# A nanobody against the strand surface of FliL

## The binding site

A phenylalanine projects from a strand of the flagellar protein FliL from Methylococcaceae, offering a binder an aromatic surface with a tyrosine close by. The binder considered here is a nanobody of 115 residues. Every structure and binding outcome described below is predicted by computation, and none has been measured.

Target sequence: MRTIATLLLALLLNAAWAAEEHGSSHGSEGNAENAGPAVEYVLMEPPVVVNLNGARRYLRADVQMLVEGAENIARIKTHMPALRHTLIMLYANRDPATLSNVQEREKLRAETLAEITKTLDQYGSSEGLKDIFFSGFLVQ

Starting nanobody: EVQLVESGGGLVQTGDSLRLSCAASGSISSAELSAWFRQAPGKQRELVARVLSDGNTYYADFAKVRFTISRDTAKQTVYLQMSSLRPEDTAVYYCAVLLERKLYWGQGTQVTVSS

This is the structural model for those sequences.
Amino acid sequence: MRTIATLLLALLLNAAWAAEEHGSSHGSEGNAENAGPAVEYVLMEPPVVVNLNGARRYLRADVQMLVEGAENIARIKTHMPALRHTLIMLYANRDPATLSNVQEREKLRAETLAEITKTLDQYGSSEGLKDIFFSGFLVQ
Amino acid sequence: EVQLVESGGGLVQTGDSLRLSCAASGSISSAELSAWFRQAPGKQRELVARVLSDGNTYYADFAKVRFTISRDTAKQTVYLQMSSLRPEDTAVYYCAVLLERKLYWGQGTQVTVSS
């Protein structure tokens, strides 16, 4: 009676070793989810178009936002309408002459980053927003 | 399609200087942006510096005084000149270019700064 029970236990132990190799595969899945960086330049679409001071003057701006972190990217995309509204209010009725100068465009870029940051903080966090640049900038 | 290869990393001492190079397999003259990022162990990848097609630059706060980004479109190369290196600068440094609205990445080069 004891000898038969021992042989059955030995067979069960061999099956358990095979299962351990399969179990270790599951341990690495959490790390795979964090493998690559979540970094995106998010284009604000459509372009921001506003009237400027003066008759029939306008600005068309293509705004790129550097966002780091998957949750931060999703947050920015969710709140895009509020960000667009912020920029429409920021750009409207400016003097066109001050937008032709490279130094004034750099000042506007810095203001854009600051105002978007403030808007995102109202919706939770501006974390992950790291840079803004204009990929298109037309004053007519 | 472009491939990016970084070089110039290595082990240096606190206070040393190092120049990183990023060679592109094709033209980057029309790239909207060329950049260096870094990733320290256990941290997210972060922007170090970027340069636009018109030469305009932007630096992260930790880089503003000590690092200089440049590019040579004739050589299809992006540079990062690093000076006054500190142990906190230890990371893998990645080159990136934004070309036709797609961000291309290099494989990275290790920079290790000993105290």

The phenylalanine is target F133, and the tyrosine is Y41. Nanobody L33 and L98 lie against both rings, while L52 meets F133 and L103 meets Y41. Nanobody R50 forms a salt bridge with target D131, close to the like charge of target R109, and the framework covers target P37, V39 and L66. Each candidate is made from, and compared with, the best design so far, called the working design.

## The aromatic patch and the D131 edge

The first candidate is L33M/Y58T. In CDR1, L33 touches target Y41 and F133; in CDR2, Y58 rests on target R109 and D131 and hydrogen-bonds to the K130 backbone. In this variant, predicted recognition of the target is far poorer than in the working design. No reliable binding arrangement emerges, so the loss cannot be traced to either replacement.

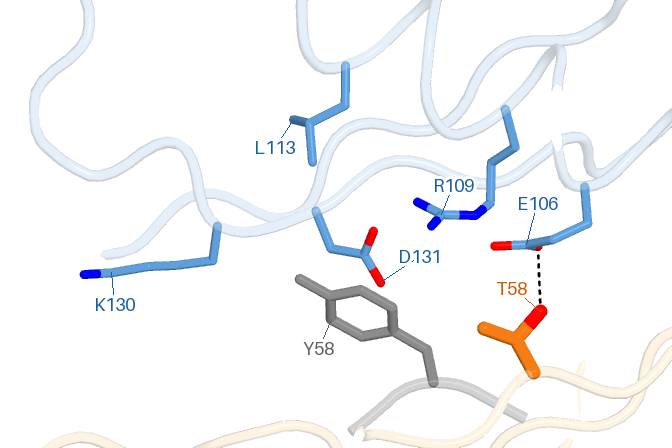
Y58T near target E106, R109, L113, K130 and D131, with the old side chain gray, the new one orange and target residues blue. Only one of the repeated predictions is pictured each time, with dashes for its possible hydrogen bonds; the text follows the consensus of the predictions, so the two can differ.

L52E/Y58P changes the same tyrosine along with the CDR2 leucine that contacts target F133. Carrying this pair, the nanobody is predicted to bind far more weakly than the working design. Its placement is uncertain. A charge beside an aromatic ring and a proline constraining the backbone are both plausible costs.

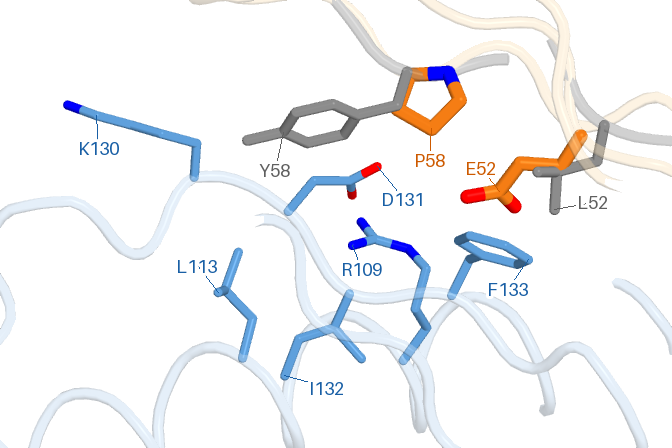
L52E/Y58P overlaid on the earlier pose, with target R109, L113, K130, D131, I132 and F133.

Y58D/L98I alters the tyrosine beside target D131 and a CDR3 leucine lying on target Y41 and F133. The predicted effect is strongly affinity-reducing, and no dependable complex results. Aspartate might repel D131, or the branching of isoleucine might fit the rings poorly.

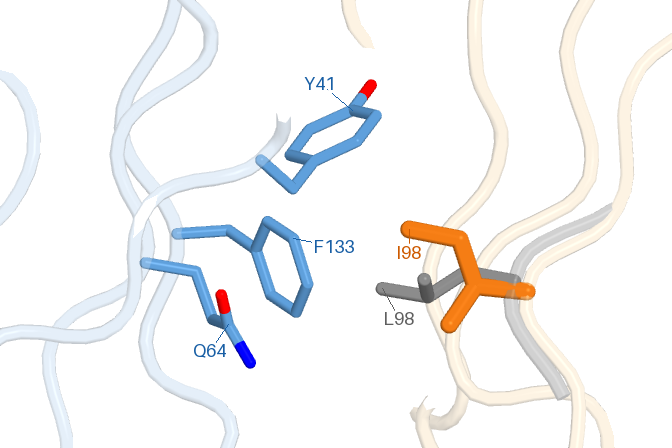
L98I overlaid on the earlier pose, with target Y41, Q64 and F133.

L33I changes only the CDR1 leucine against target Y41 and F133. Here the computed binding verdict is highly unfavorable, and the nanobody cannot be placed with confidence. Because the two side chains are hydrophobic isomers, the result suggests that shape matters at this position.

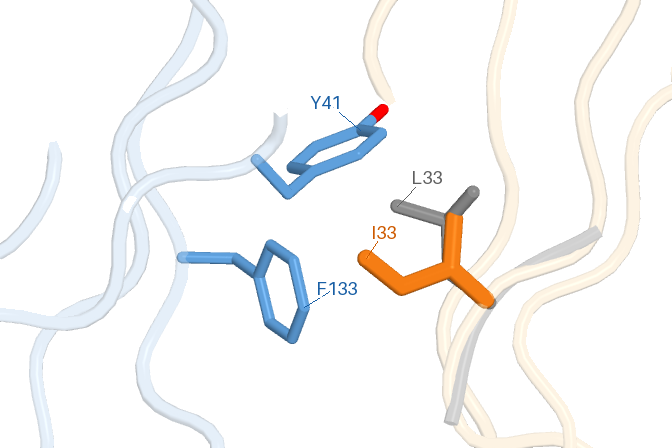
L33I overlaid on the earlier pose, with target Y41 and F133.

L52V/Y58L, again made from the starting sequence, shortens the side chain on target F133 and replaces the tyrosine at target R109, K130 and D131. Against the target, this variant is predicted to perform better, and it becomes the working design. V52 still meets F133, while L58 keeps only the D131 contact. The tyrosine's hydrogen bond is therefore dispensable here. Smaller aliphatic side chains may seat CDR2 more comfortably, although neither replacement is isolated.

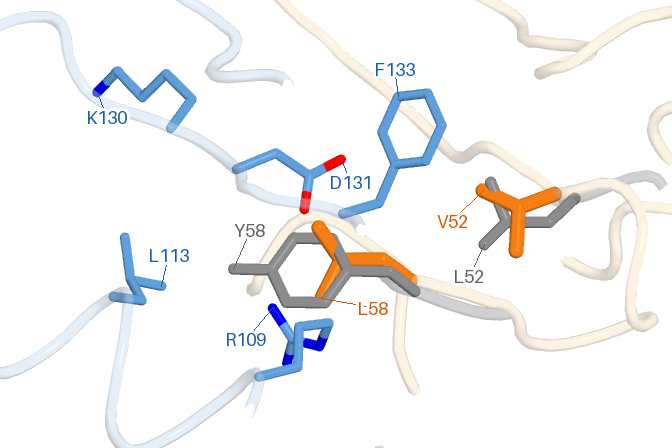
L52V/Y58L with target R109, L113, K130, D131 and F133.

## CDR3 and its neighboring loops

L103W exchanges the CDR3 leucine on target Y41 for tryptophan. Modelled recognition is far poorer than in the working design. There is no trustworthy arrangement to inspect, but the indole may be too bulky for the space beside Y41.

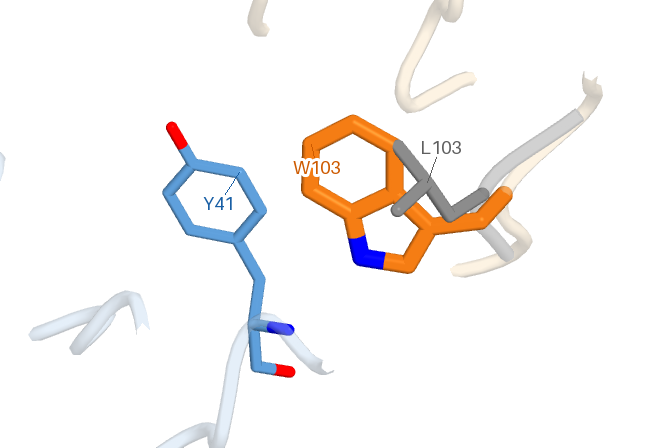
L103W overlaid on the earlier pose, with target Y41.

L58K/L98T puts polar residues in place of leucines that, in the working design, touch target D131 and F133, respectively. With these replacements, the nanobody is expected to be a much weaker binder. K58 lies against D131 without forming a salt bridge, and T98 only grazes target Y41. Lost hydrophobic cover over F133 is a likely contributor.

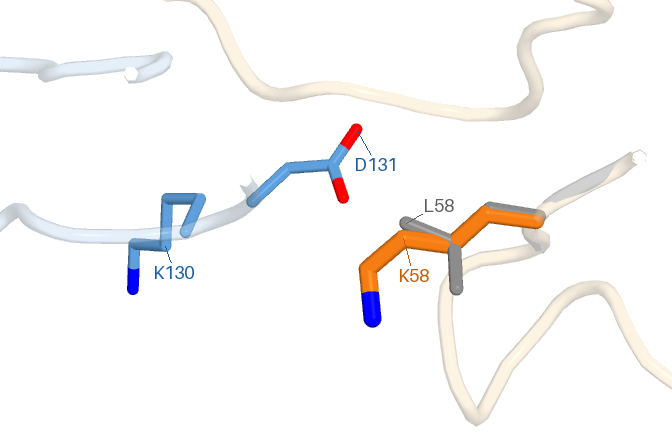
L58K with target K130 and D131, the earlier binder overlaid on the new pose.

L99H/R101N lies wholly in CDR3. L99 has no persistent target contact, whereas R101 touches target L43 and forms a salt bridge with E45. The pair is predicted to be affinity-enhancing and is carried forward. H99 likewise finds no steady partner, while N101 retains L43 and hydrogen-bonds to target Q64. A short polar side chain may suit this spot better than a long, flexible ion pair, though H99 could contribute indirectly.

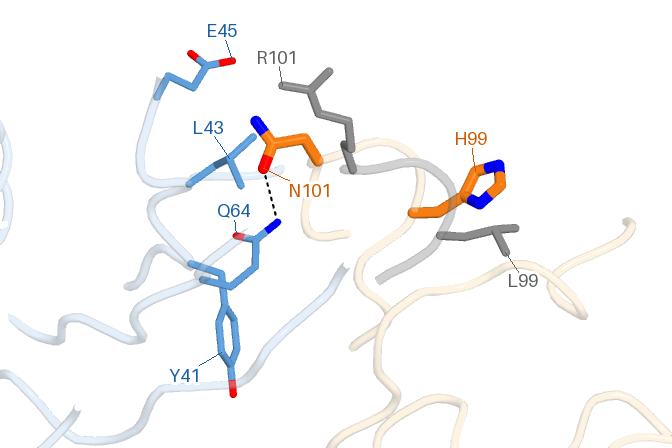
L99H/R101N with target Y41, L43, E45 and Q64.

L33M now appears alone, at the leucine touching target Y41 and F133. The modelled verdict on binding is unfavorable, so leucine stays. Methionine reaches the same rings, and the contacts do not explain the loss; its greater flexibility may be a cost.

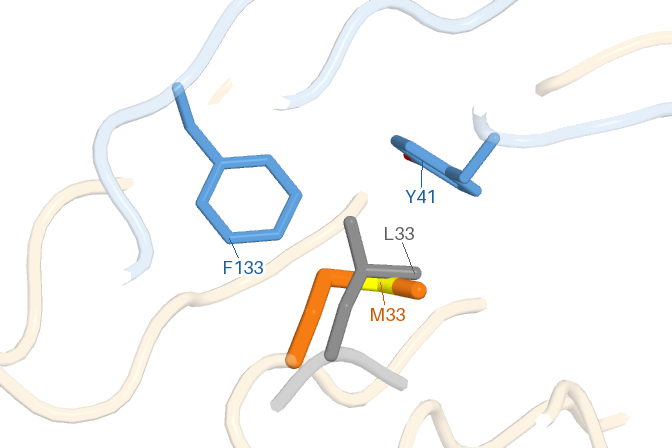
L33M with target Y41 and F133.

V52Y/L58H introduces rings at the CDR2 positions touching target F133 and D131, respectively. This candidate is predicted to perform far worse than the working design. It has no well-defined position on the target, possibly because one or both rings fit poorly where the aliphatic residues sit.

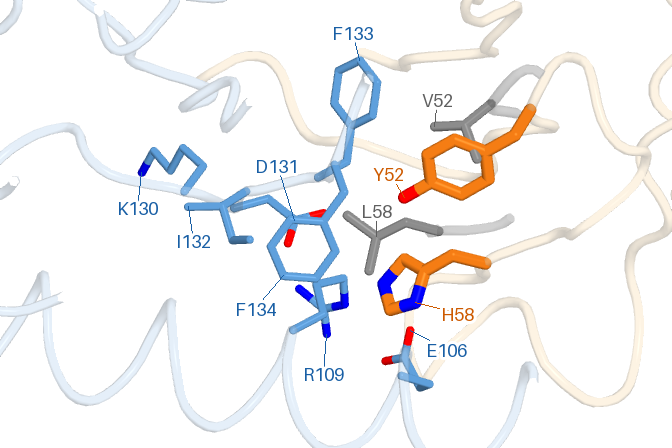
V52Y/L58H with target E106, R109, K130, D131, I132, F133 and F134.

L33I/N101T changes the leucine on target Y41 and F133 and the asparagine at target L43 and Q64. Computed recognition is much poorer than in the working design. I33 still meets both rings, but T101 merely brushes L43 and Q64, and the hydrogen bond disappears. Both replacements may contribute, since L33I also fares badly alone.

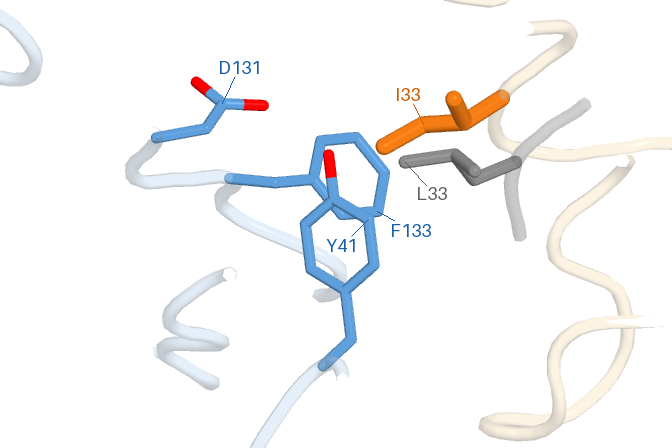
L33I with target Y41, D131 and F133.

L98M replaces the CDR3 leucine that currently contacts target Y41 and F133. Carrying L98M, the nanobody is predicted to be a stronger binder, and this candidate becomes the working design. M98 keeps both rings and also reaches target Q64. Elsewhere, nanobody R45 gains contact with target V39, nanobody D54 meets target V102, and nanobody N101 adds a hydrogen bond to target S135. The longer, unbranched side chain seems to let the wider interface settle.

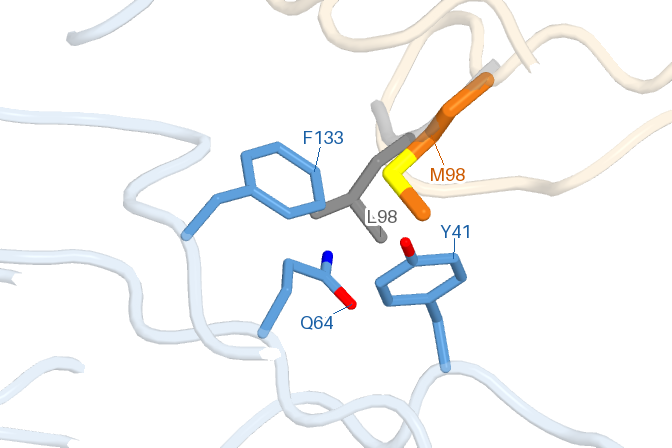
L98M with target Y41, Q64 and F133.

## The polar rim around the aromatic patch

V52L/N101R restores starting residues at the valine on target F133 and the asparagine at target L43, Q64 and S135. The computed effect is affinity-reducing. L52 touches F133, and R101 keeps L43 and recovers the salt bridge with target E45, but the asparagine's hydrogen bonds are gone. The nanobody also shifts, and its L103 leaves target Y41. The salt bridge apparently does not repay these losses.

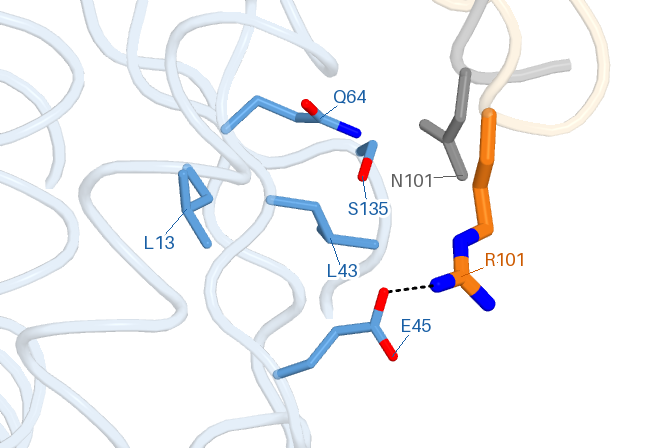
N101R with target L13, L43, E45, Q64 and S135.

L33F/D54Y places aromatic residues at the leucine on target Y41 and F133 and at the CDR2 aspartate touching V102, in a target helix. The predicted binding verdict is strongly unfavorable. F33 retains both rings and Y54 reaches target R105 as well as V102, yet nanobody L103 loses Y41. Added bulk may push neighboring contacts out of place.

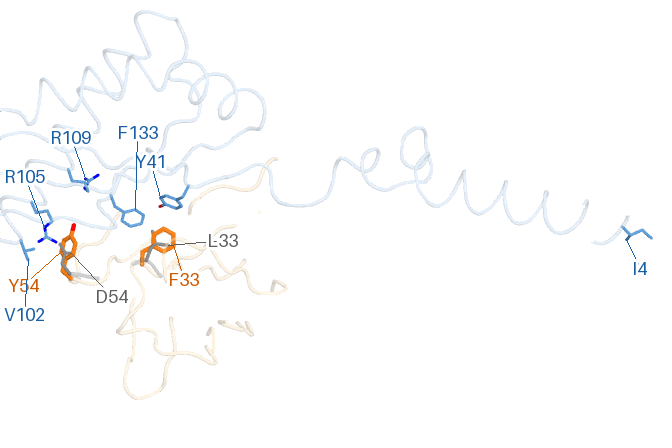
L33F/D54Y with target I4, Y41, V102, R105, R109 and F133.

R50L/N101T replaces the CDR2 arginine paired with target D131 and the asparagine at target L43, Q64 and S135. The variant is expected to perform far worse than the working design, and no credible complex is obtained. Any relief of repulsion from target R109 is presumably outweighed by losing the salt bridge, the asparagine's hydrogen bonds, or both.

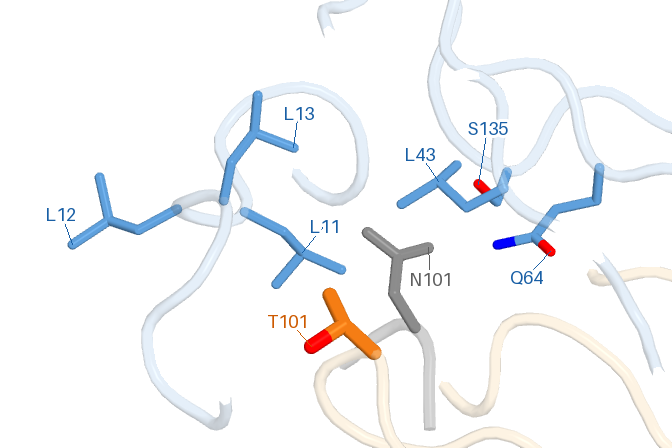
N101T overlaid on the earlier pose, with target L11, L12, L13, L43, Q64 and S135.

## The interface as a whole

The best design overall carries L52V/Y58L/L98M/L99H/R101N. Its interface is modelled with confidence, and its predicted binding is far better than that of the starting nanobody.

Final sequence: EVQLVESGGGLVQTGDSLRLSCAASGSISSAELSAWFRQAPGKQRELVARVVSDGNTLYADFAKVRFTISRDTAKQTVYLQMSSLRPEDTAVYYCAVMHENKLYWGQGTQVTVSS

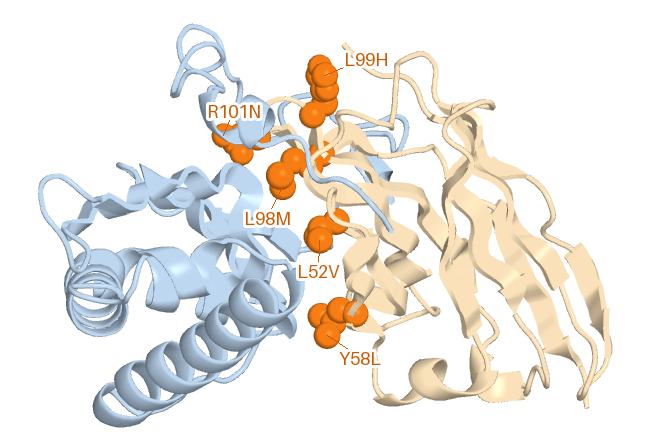
The final complex, with the target pale blue, the binder pale orange and side chains that differ from the start as orange spheres.

The predictions favor closely fitted, nonaromatic hydrophobic side chains over target Y41 and F133: leucine at nanobody positions 33 and 103, and methionine at 98. Single replacements support each choice. Leucine to methionine helps at 98 but hurts at 33, so local fit appears to matter beyond hydrophobicity.

Around this patch, the evidence comes from paired replacements. It favors nanobody V52 on target F133, L58 and R50 at target D131, and N101 hydrogen-bonding to target Q64 and S135. Framework residues F37, Q44, R45, L47 and W105 complete the interface along target P37, V39, L66, E68 and G69, but remain untested.

The predictions argue against isoleucine or methionine at nanobody position 33 and tryptophan at 103. More tentatively, they discourage aromatic bulk at 33, 52 and 54, β-branched residues at 98 and 101, and removal of the polar contacts made by R50 and N101.